Mutating a minibinder against ferrous iron transporter B

The target is ferrous iron transporter B from Gammaproteobacteria, possibly just one domain of it: MKKYSRGMASFVVMMMLSPVAAQAADGKVTFNGEVIENTCTVVNKDKTVTLPTVQRSALSSAGETAGVVPFTIDLTSCTPGADVSVYFEKDQYVSTEGRLKNTLSDGTEAENVDVELLNTRFTPINLAESPAVAADGTIARPDVIPVAVAEQDGSASLPFYARYYATDAATAGKVATYVNFTVVYP

The starting minibinder: GEPEPPYFPPTPEDVDEGPDPEDVAALEEAFESMTPAEIEQVREFHRRMYEQFRENYRQRRERRRQQ

Folding the sequences together gives this model.
């Protein structure tokens, strides 16, 4: 519930009752916001997730997937009582379809394969989408599900999956990719 | 047999009511494209995350009731 009163009407009445206070403005725009402390610390900022080795035949046509692995982004010292999430940053290795492209180009690379991130409902996370700002100023990305911070120690673990995704018949080779993220309180 | 644990982190509603059946069905459909080893890894992962989320939401509710 907002605590702001309608006492702003008094400003107009006061201007009418005070000849010395000539009204200099026709209206008022109020800006409200909040600056919060971001206390979360990322455990293992440079986390490595190893996808399983898969046979090329499991990725022989566009749209096939294989090699699913769960992982977490782990946080500590978050504000108790809050929910926490992450915002995955879009960069040059994010495809227009919202997946992570193979960064290798040294001749050892598998071709026609991306890494796809999923939430815990196995819904692909579209990394190419710009975050939306809700009416209350929060950053919304509905495919990344927030989690409750532990009350005792401020810890949180954000669960995800990663898997190979064939953009066409994959070739044999190595896959390496990455995604950066920023912790957010939604 | 014994009921299987939930496969995904709960919402606040799931803590009291259990996981949404549509979400369970979607996860089980996803298992059709996984190896048995992958399925077991996912089941164990979800069990751990569900227990963690349930405990976190329970403690939040307890703290708010004391305020």
């Amino acid at each position: 519930m907002k605590k702001y009163s309608r006492g702003m009407a008094s400003f107009v009445v006061m201007m009418m009752l005070s000849p010395v206070a000539a009204q200099a403005a026709d209206g008022k725009v109020t800006f409200n916001g909040e600056v919060i402390e971001n206390t979360c610390t990322v455990v293992n900022k440079d986390k490595t997730v190893t996808l399983p080795t898969v046979q090329r035949s499991a990725l022989s046509s566009a749209g096939e997937t294989a090699g699913v692995v769960p992982f977490t982004i782990d946080l500590t010292s978050c504000t108790p009582g809050a929910d926490v999430s992450v915002y995955f940053e879009k960069d040059q290795y994010v495809s227009t379809e919202g997946r992570l492209k193979n960064t290798l180009s040294d001749g050892t690379e598998a071709e026609n394969v991306d890494v796809e991130l999923l939430n815990t409902r196995f819904t692909p996370i579209n990394l190419a989408e710009s975050p939306a700002v809700a009416a209350d100023g929060t950053i919304a990305r509905p495919d990344v599900i927030p989690v409750a911070v532990a009350e005792q120690d401020g810890s949180a673990s954000l669960p995800f999956y990663a898997r190979y995704y064939a953009t066409d018949a994959a070739t044999a080779g190595k896959v390496a990719t990455y995604v950066n993220f920023t912790v957010v309180y939604p | 047999g014994e009921p299987e644990p939930p496969y995904f982190p709960p919402t606040p509603e799931d803590v009291d009511e259990g996981p949404d059946p549509e979400d369970v069905a979607a996860l089980e459909e996803a298992f059709e494209s996984m190896t048995p080893a992958e399925i077991e890894q996912v089941r164990e992962f979800h069990r751990r995350m569900y227990e963690q989320f349930r405990e976190n939401y329970r403690q939040r509710r307890e703290r708010r009731r004391q305020q």

All structures and outcomes here come from prediction, not measurement, and real binding may differ.

The first variant combined p.Phe45Leu and p.Gln52Glu, both in the binder's second helix, and ranked far worse than the starting design. Phe45 had lain across the target's strands, against Pro70, Phe71, Thr72, Pro159 and Tyr161, while Gln52 only grazed target Ser157. The variant could not be placed reliably on the target. Losing the broad aromatic ring was the likelier cause, though the mutations were not separated.

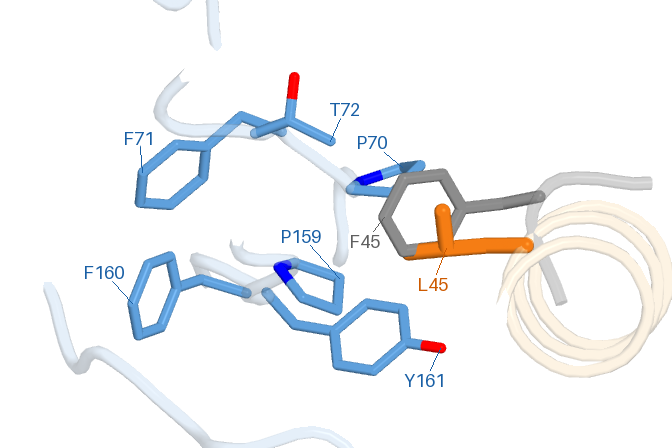
The p.Phe45Leu site near target Pro70, Phe71, Thr72, Pro159 and Tyr161, with the old side chain gray, the new one orange and the target's residues blue. Dashes in these pictures mark polar contacts in a single prediction; the text follows the consensus of the predictions, so the two can differ.

With p.Met49Glu and p.Arg60Tyr, computed binding went down steeply. No dependable binding position emerged. Met49 had rested on target Ser157 and Pro159, and Arg60 had made a salt bridge to target Asp83 and a hydrogen bond to the Ala82 backbone. Putting a charge against proline could have been costly, as could removing the charge facing aspartate.

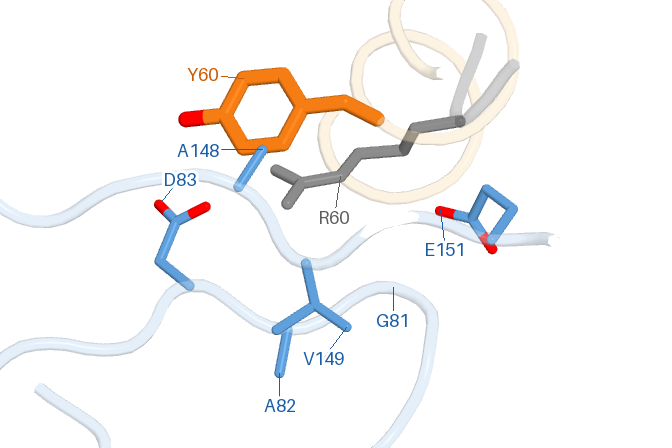
The p.Arg60Tyr variant laid onto the earlier design's pose, near target Ala82, Asp83 and Glu151.

Next came p.Phe53Gln, which ranked better and became the running best. Phe53, in the second helix, had touched target Val147 and Pro159. Glutamine kept Val147, gave up Pro159 and reached Ala148, hydrogen bonding to its backbone. An amide probably suits this loop because it can pair with backbone groups that a phenyl ring cannot. Binder Phe8 also gained contact with target Ile145, and binder Met49 with target Thr72.

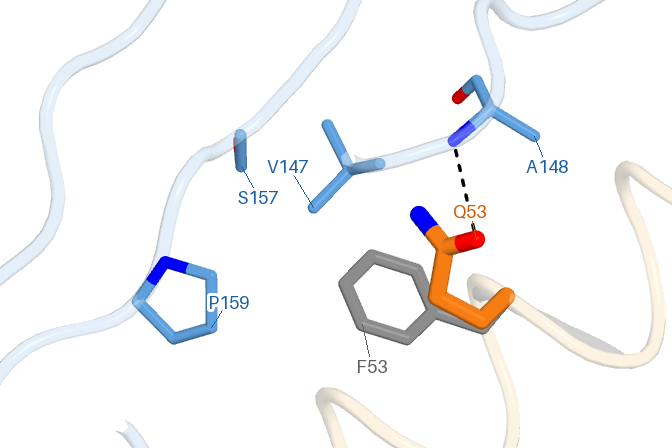
The p.Phe53Gln site with target Val147, Ala148 and Pro159.

The pair p.Phe45Val and p.Tyr57Lys ranked far worse than the running best. Lys57 still met target Ala148, as tyrosine had, but Val45 retained only Pro70 from the patch that phenylalanine covered. Valine was presumably too short to span the strands, although the lysine may have contributed.

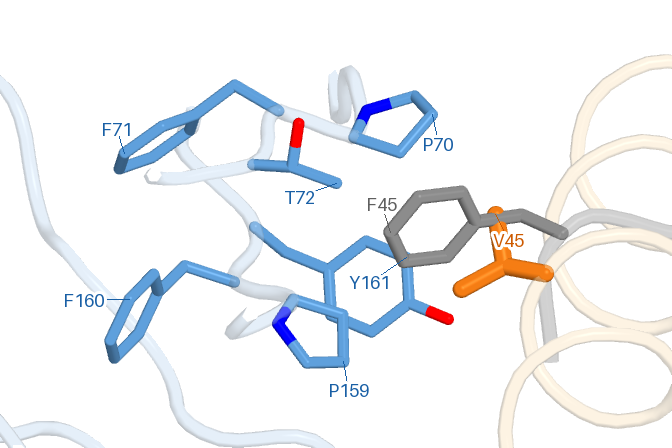
The p.Phe45Val site with target Pro70, Phe71, Thr72, Pro159 and Tyr161.

Computed binding held about level with p.Pro9Ile. Pro9, in the binder's opening loop, had no persistent contact in the running best, whereas isoleucine reached target Thr120 and Pro159. Binder His46 gained a hydrogen bond to target Tyr161, but binder Phe8 left target Ile145. The added contacts brought no net benefit, and proline stayed.

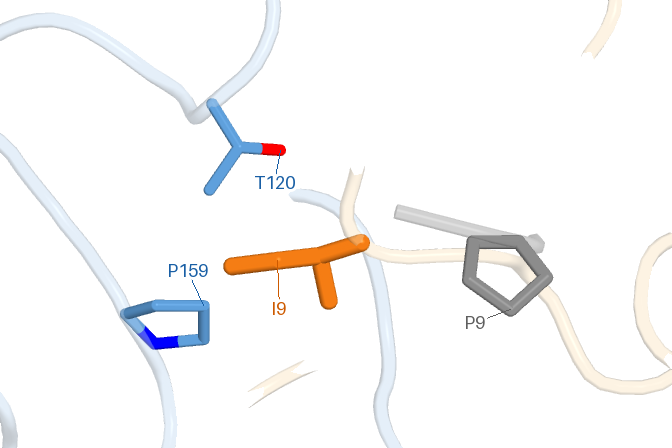
The p.Pro9Ile site near target Thr120 and Pro159, with the old binder laid onto the new pose.

Trimming the second helix with p.Gln41Ala also left the ranking essentially unchanged. Glutamine had leaned on target Pro70, and alanine made no lasting contact, suggesting that this interaction mattered little. The mutation was not kept.

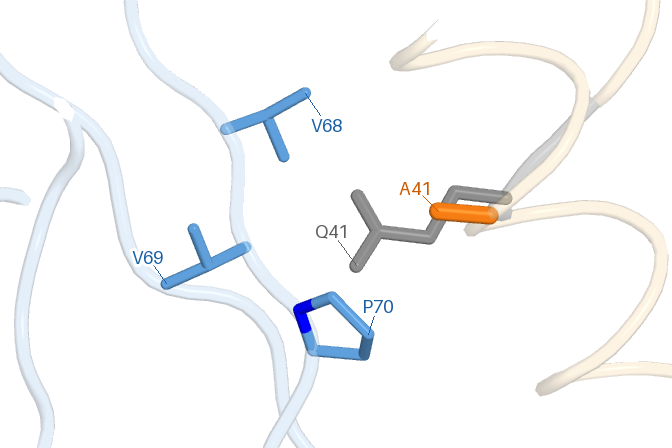
The p.Gln41Ala site with target Val68, Val69 and Pro70.

Computed binding went up with p.Pro12Ala and p.His46Gln, and both entered the running best. Binder loop position 12 had no regular target contact before or after. In the second helix, His46 had only brushed target Thr120 and Tyr161, while Gln46 lay against Tyr161 and hydrogen bonded to both it and the Thr120 backbone. The flexible amide may have reached these partners more easily, but alanine could also have helped by loosening the loop, where binder Phe8 now met target Arg121.

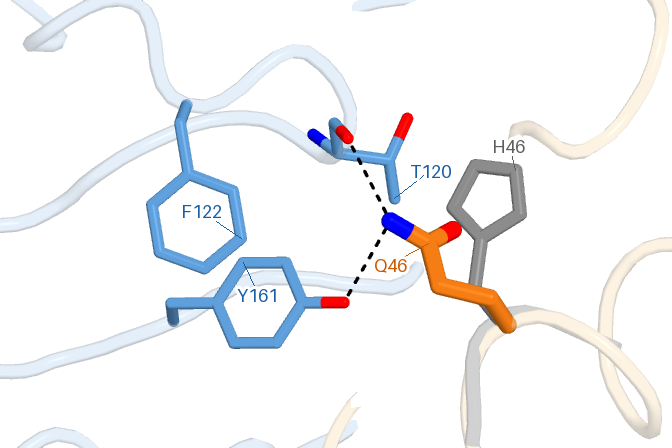
The p.His46Gln site with target Thr120, Phe122 and Tyr161.

A variant carrying p.Gln41Met and p.Gln52Glu ranked about even with the running best and was set aside. Methionine added target Val68 to the existing Pro70 contact, and Glu52 skimmed target Ser157 just as glutamine had. Glutamate being tolerated here pointed further toward the loss of Phe45 as the problem in the first variant.

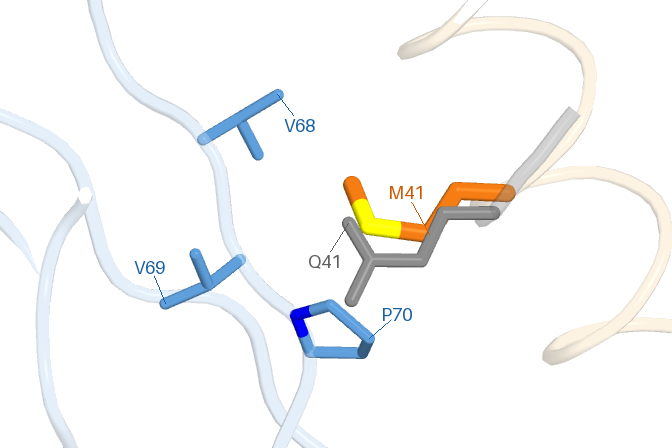
The p.Gln41Met site with target Val68, Val69 and Pro70.

Together, p.Phe8Leu and p.Leu27Phe ranked better, giving a new running best. Leu27, in the first helix, had touched only target Phe122, while phenylalanine also reached Thr120, Arg121 and Tyr161. Leu8 kept target Arg121 but let go of Thr120, and the backbone of binder Pro9 gained a hydrogen bond to Arg121. The larger ring at 27 plausibly filled space beside the target's aromatics, though neither mutation was tried alone. Binder Gln46 lost its hydrogen bonds, so these were apparently not essential.

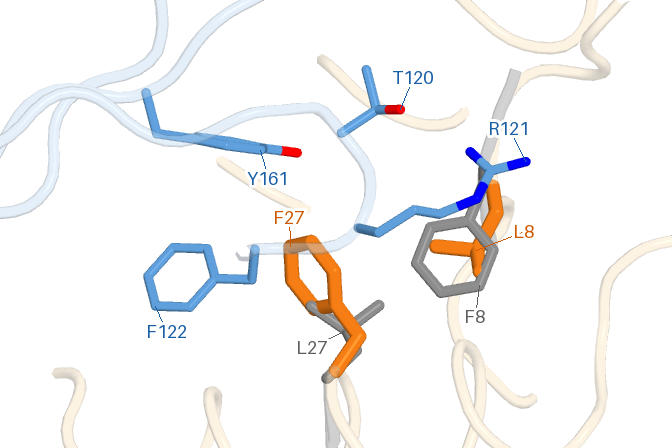
The p.Leu27Phe and p.Phe8Leu sites with target Thr120, Arg121, Phe122 and Tyr161.

Removing a charge with p.Glu40Gln made no appreciable difference to computed binding. Neither side chain at this second-helix position engaged the target, although nearby binder Glu38 lost its hydrogen bond to the target's Gly67 backbone. Glu40 remained.

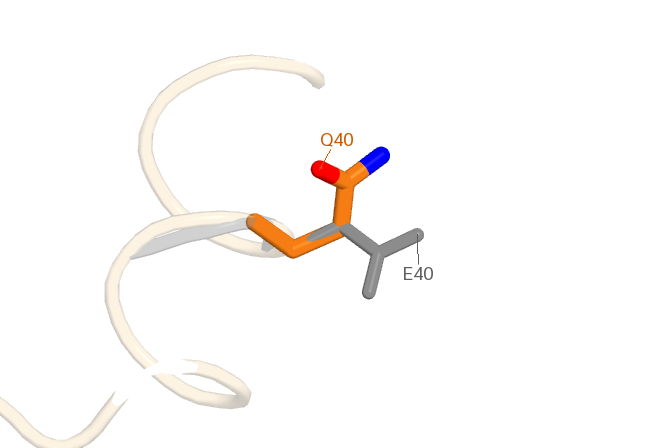
The p.Glu40Gln site, with no target residue close enough to draw.

The ranking was likewise steady with p.Val15Ala and p.Ala26His, and neither was adopted. Binder loop position 15 stayed clear of the target. In the first helix, where alanine had made no stable contact, His26 settled against target Phe122 and hydrogen bonded to its backbone. Binder Arg60 meanwhile lost packing against target Gly81 and Glu151, perhaps offsetting that gain.

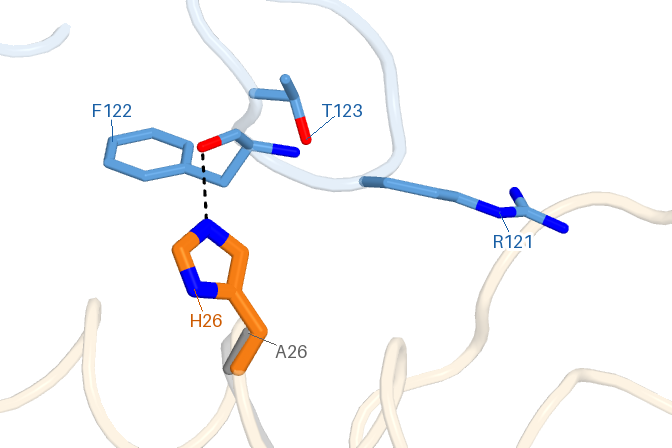
The p.Ala26His site with target Arg121, Phe122 and Thr123.

Computed binding went down sharply with p.Asp23Glu and p.Phe45Ile. Glu23, in the first helix, preserved aspartate's salt bridge to target Arg121. Ile45 kept most of phenylalanine's partners but lost target Phe71. That modest change hardly explained so large a drop, yet leucine, valine and isoleucine at 45 had now all appeared in much poorer variants, suggesting that the ring's flat shape mattered beyond its hydrophobicity.

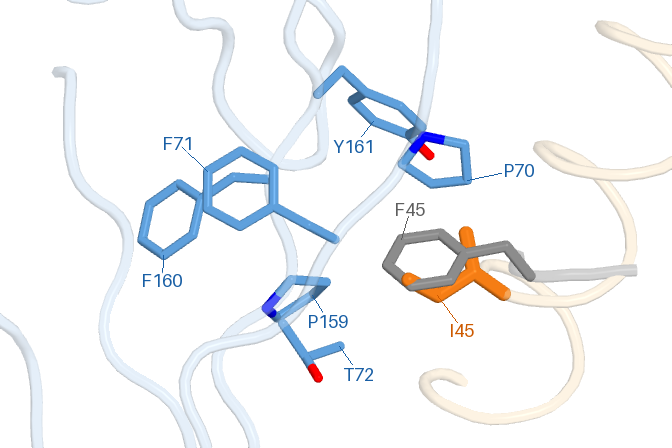
The p.Phe45Ile site with target Pro70, Phe71, Thr72, Pro159 and Tyr161.

Combining p.Asp14Tyr with p.Asn56Met gave a far worse ranking. In the running best, the binder's loop residue Asp14 formed a salt bridge with target Arg121, whereas tyrosine found no steady partner. In the second helix, Met56 still touched target Ala148 and Ala150 but lost Val149 and asparagine's hydrogen bond to the Ala148 backbone. Each mutation removed a polar anchor, and either could have driven the fall.

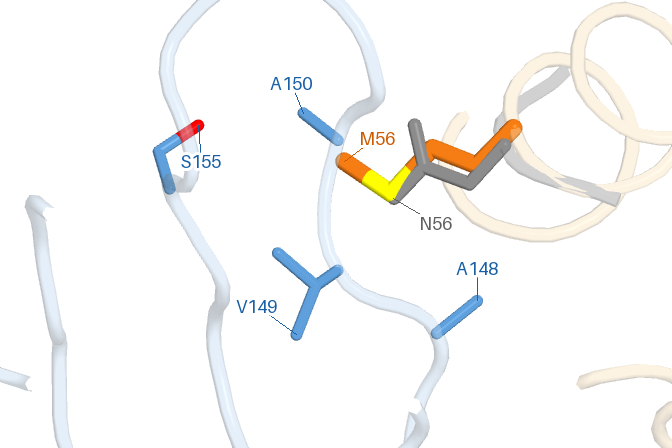
The p.Asn56Met site with target Ala148, Val149 and Ala150.

The variant with p.Asp14Glu and p.Gln46Glu ranked worse. Glu14 maintained the salt bridge to target Arg121, and Glu46, like the glutamine before it, was only just in reach of target Tyr161. These nearly unchanged contacts did not explain the result.

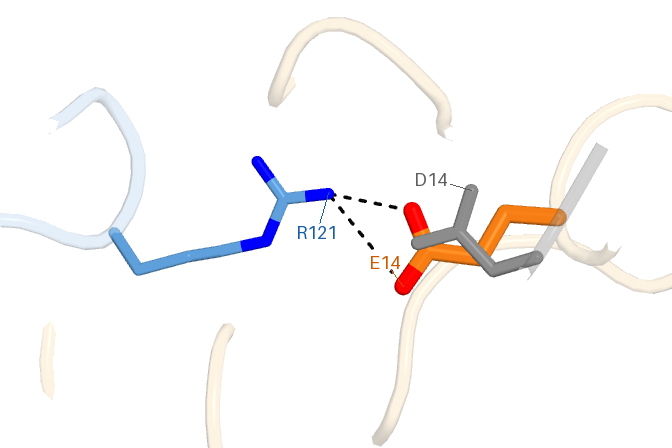
The p.Asp14Glu site with target Arg121.

With p.Asn56Ile and p.Tyr57Trp, computed binding went down. Ile56 sat against target Ala148, Val149 and Ala150 as asparagine had, but could not hydrogen bond to the Ala148 backbone. Trp57, despite its size, met only Ala148, like tyrosine. Both nonpolar replacements of Asn56 had lost that bond in poorer variants, which hinted at its value without isolating it.

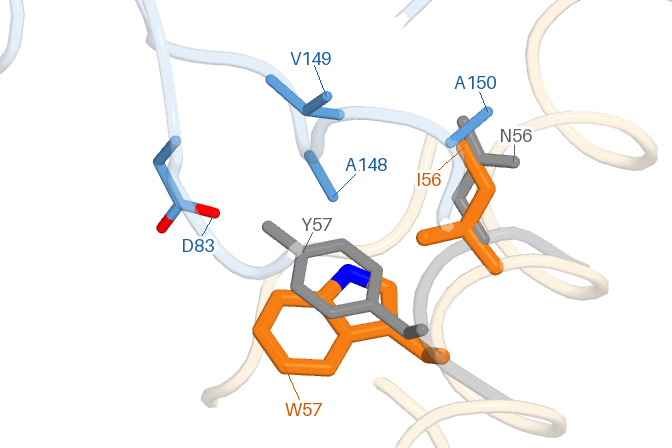
The p.Asn56Ile and p.Tyr57Trp sites with target Asp83, Ala148, Val149 and Ala150.

Introducing p.Leu8Thr and p.Gln52Phe also produced a worse ranking. Phe52 rested more fully on target Ser157 than glutamine had, but Thr8 lost leucine's contact with target Arg121. The bonds from binder Pro9 and Asp14 to that arginine disappeared too, so leucine may have helped hold the binder's loop in place.

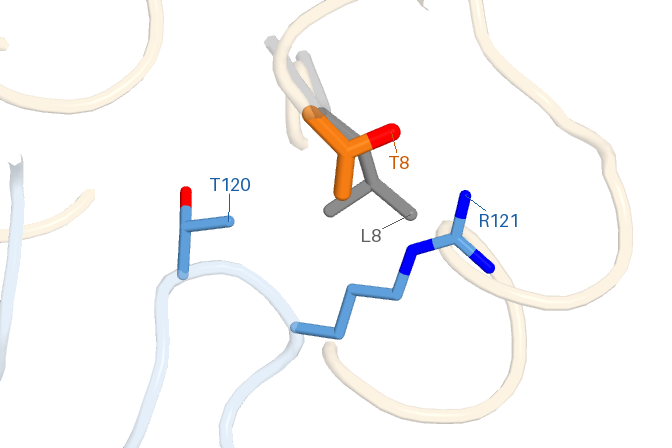
The p.Leu8Thr site with target Thr120 and Arg121.

The best design overall carried p.Phe8Leu, p.Pro12Ala, p.Leu27Phe, p.His46Gln and p.Phe53Gln, and ranked far better than the start, with a confidently predicted interface: GEPEPPYLPPTAEDVDEGPDPEDVAAFEEAFESMTPAEIEQVREFQRRMYEQQRENYRQRRERRRQQ

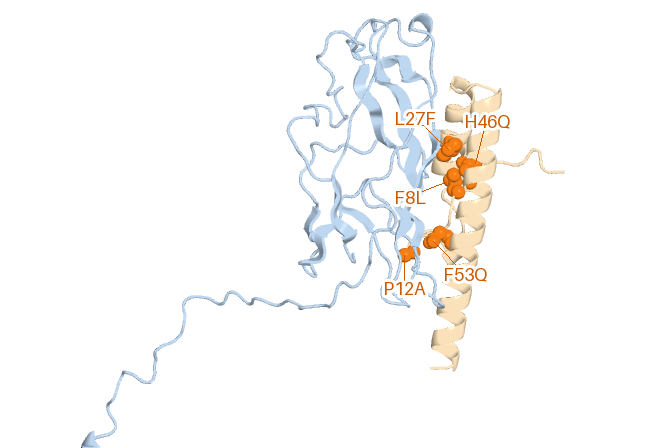
The whole final complex, with the target pale blue, the binder pale orange and side chains that differ from the start as orange spheres.

For this target, the predictions favor an aromatic core with polar anchors around it. Binder Phe45 should span the target's strands around Pro70 and Tyr161, with Met49 beside it on Pro159 and Phe27 against Phe122. The target's Ala148 backbone suits amides at binder positions 53 and 56, and target Asp83 suits a positive charge at 60. Target Arg121 is best met by binder Asp14 and Asp23, with Leu8 alongside.

The predictions argue against aliphatic residues at binder position 45 and nonpolar ones at 56 and, less certainly, against glutamate at 46 or 49 and threonine at 8, all judged from paired mutations. Extra contacts at binder positions 9, 26 and 41 brought no computed gain.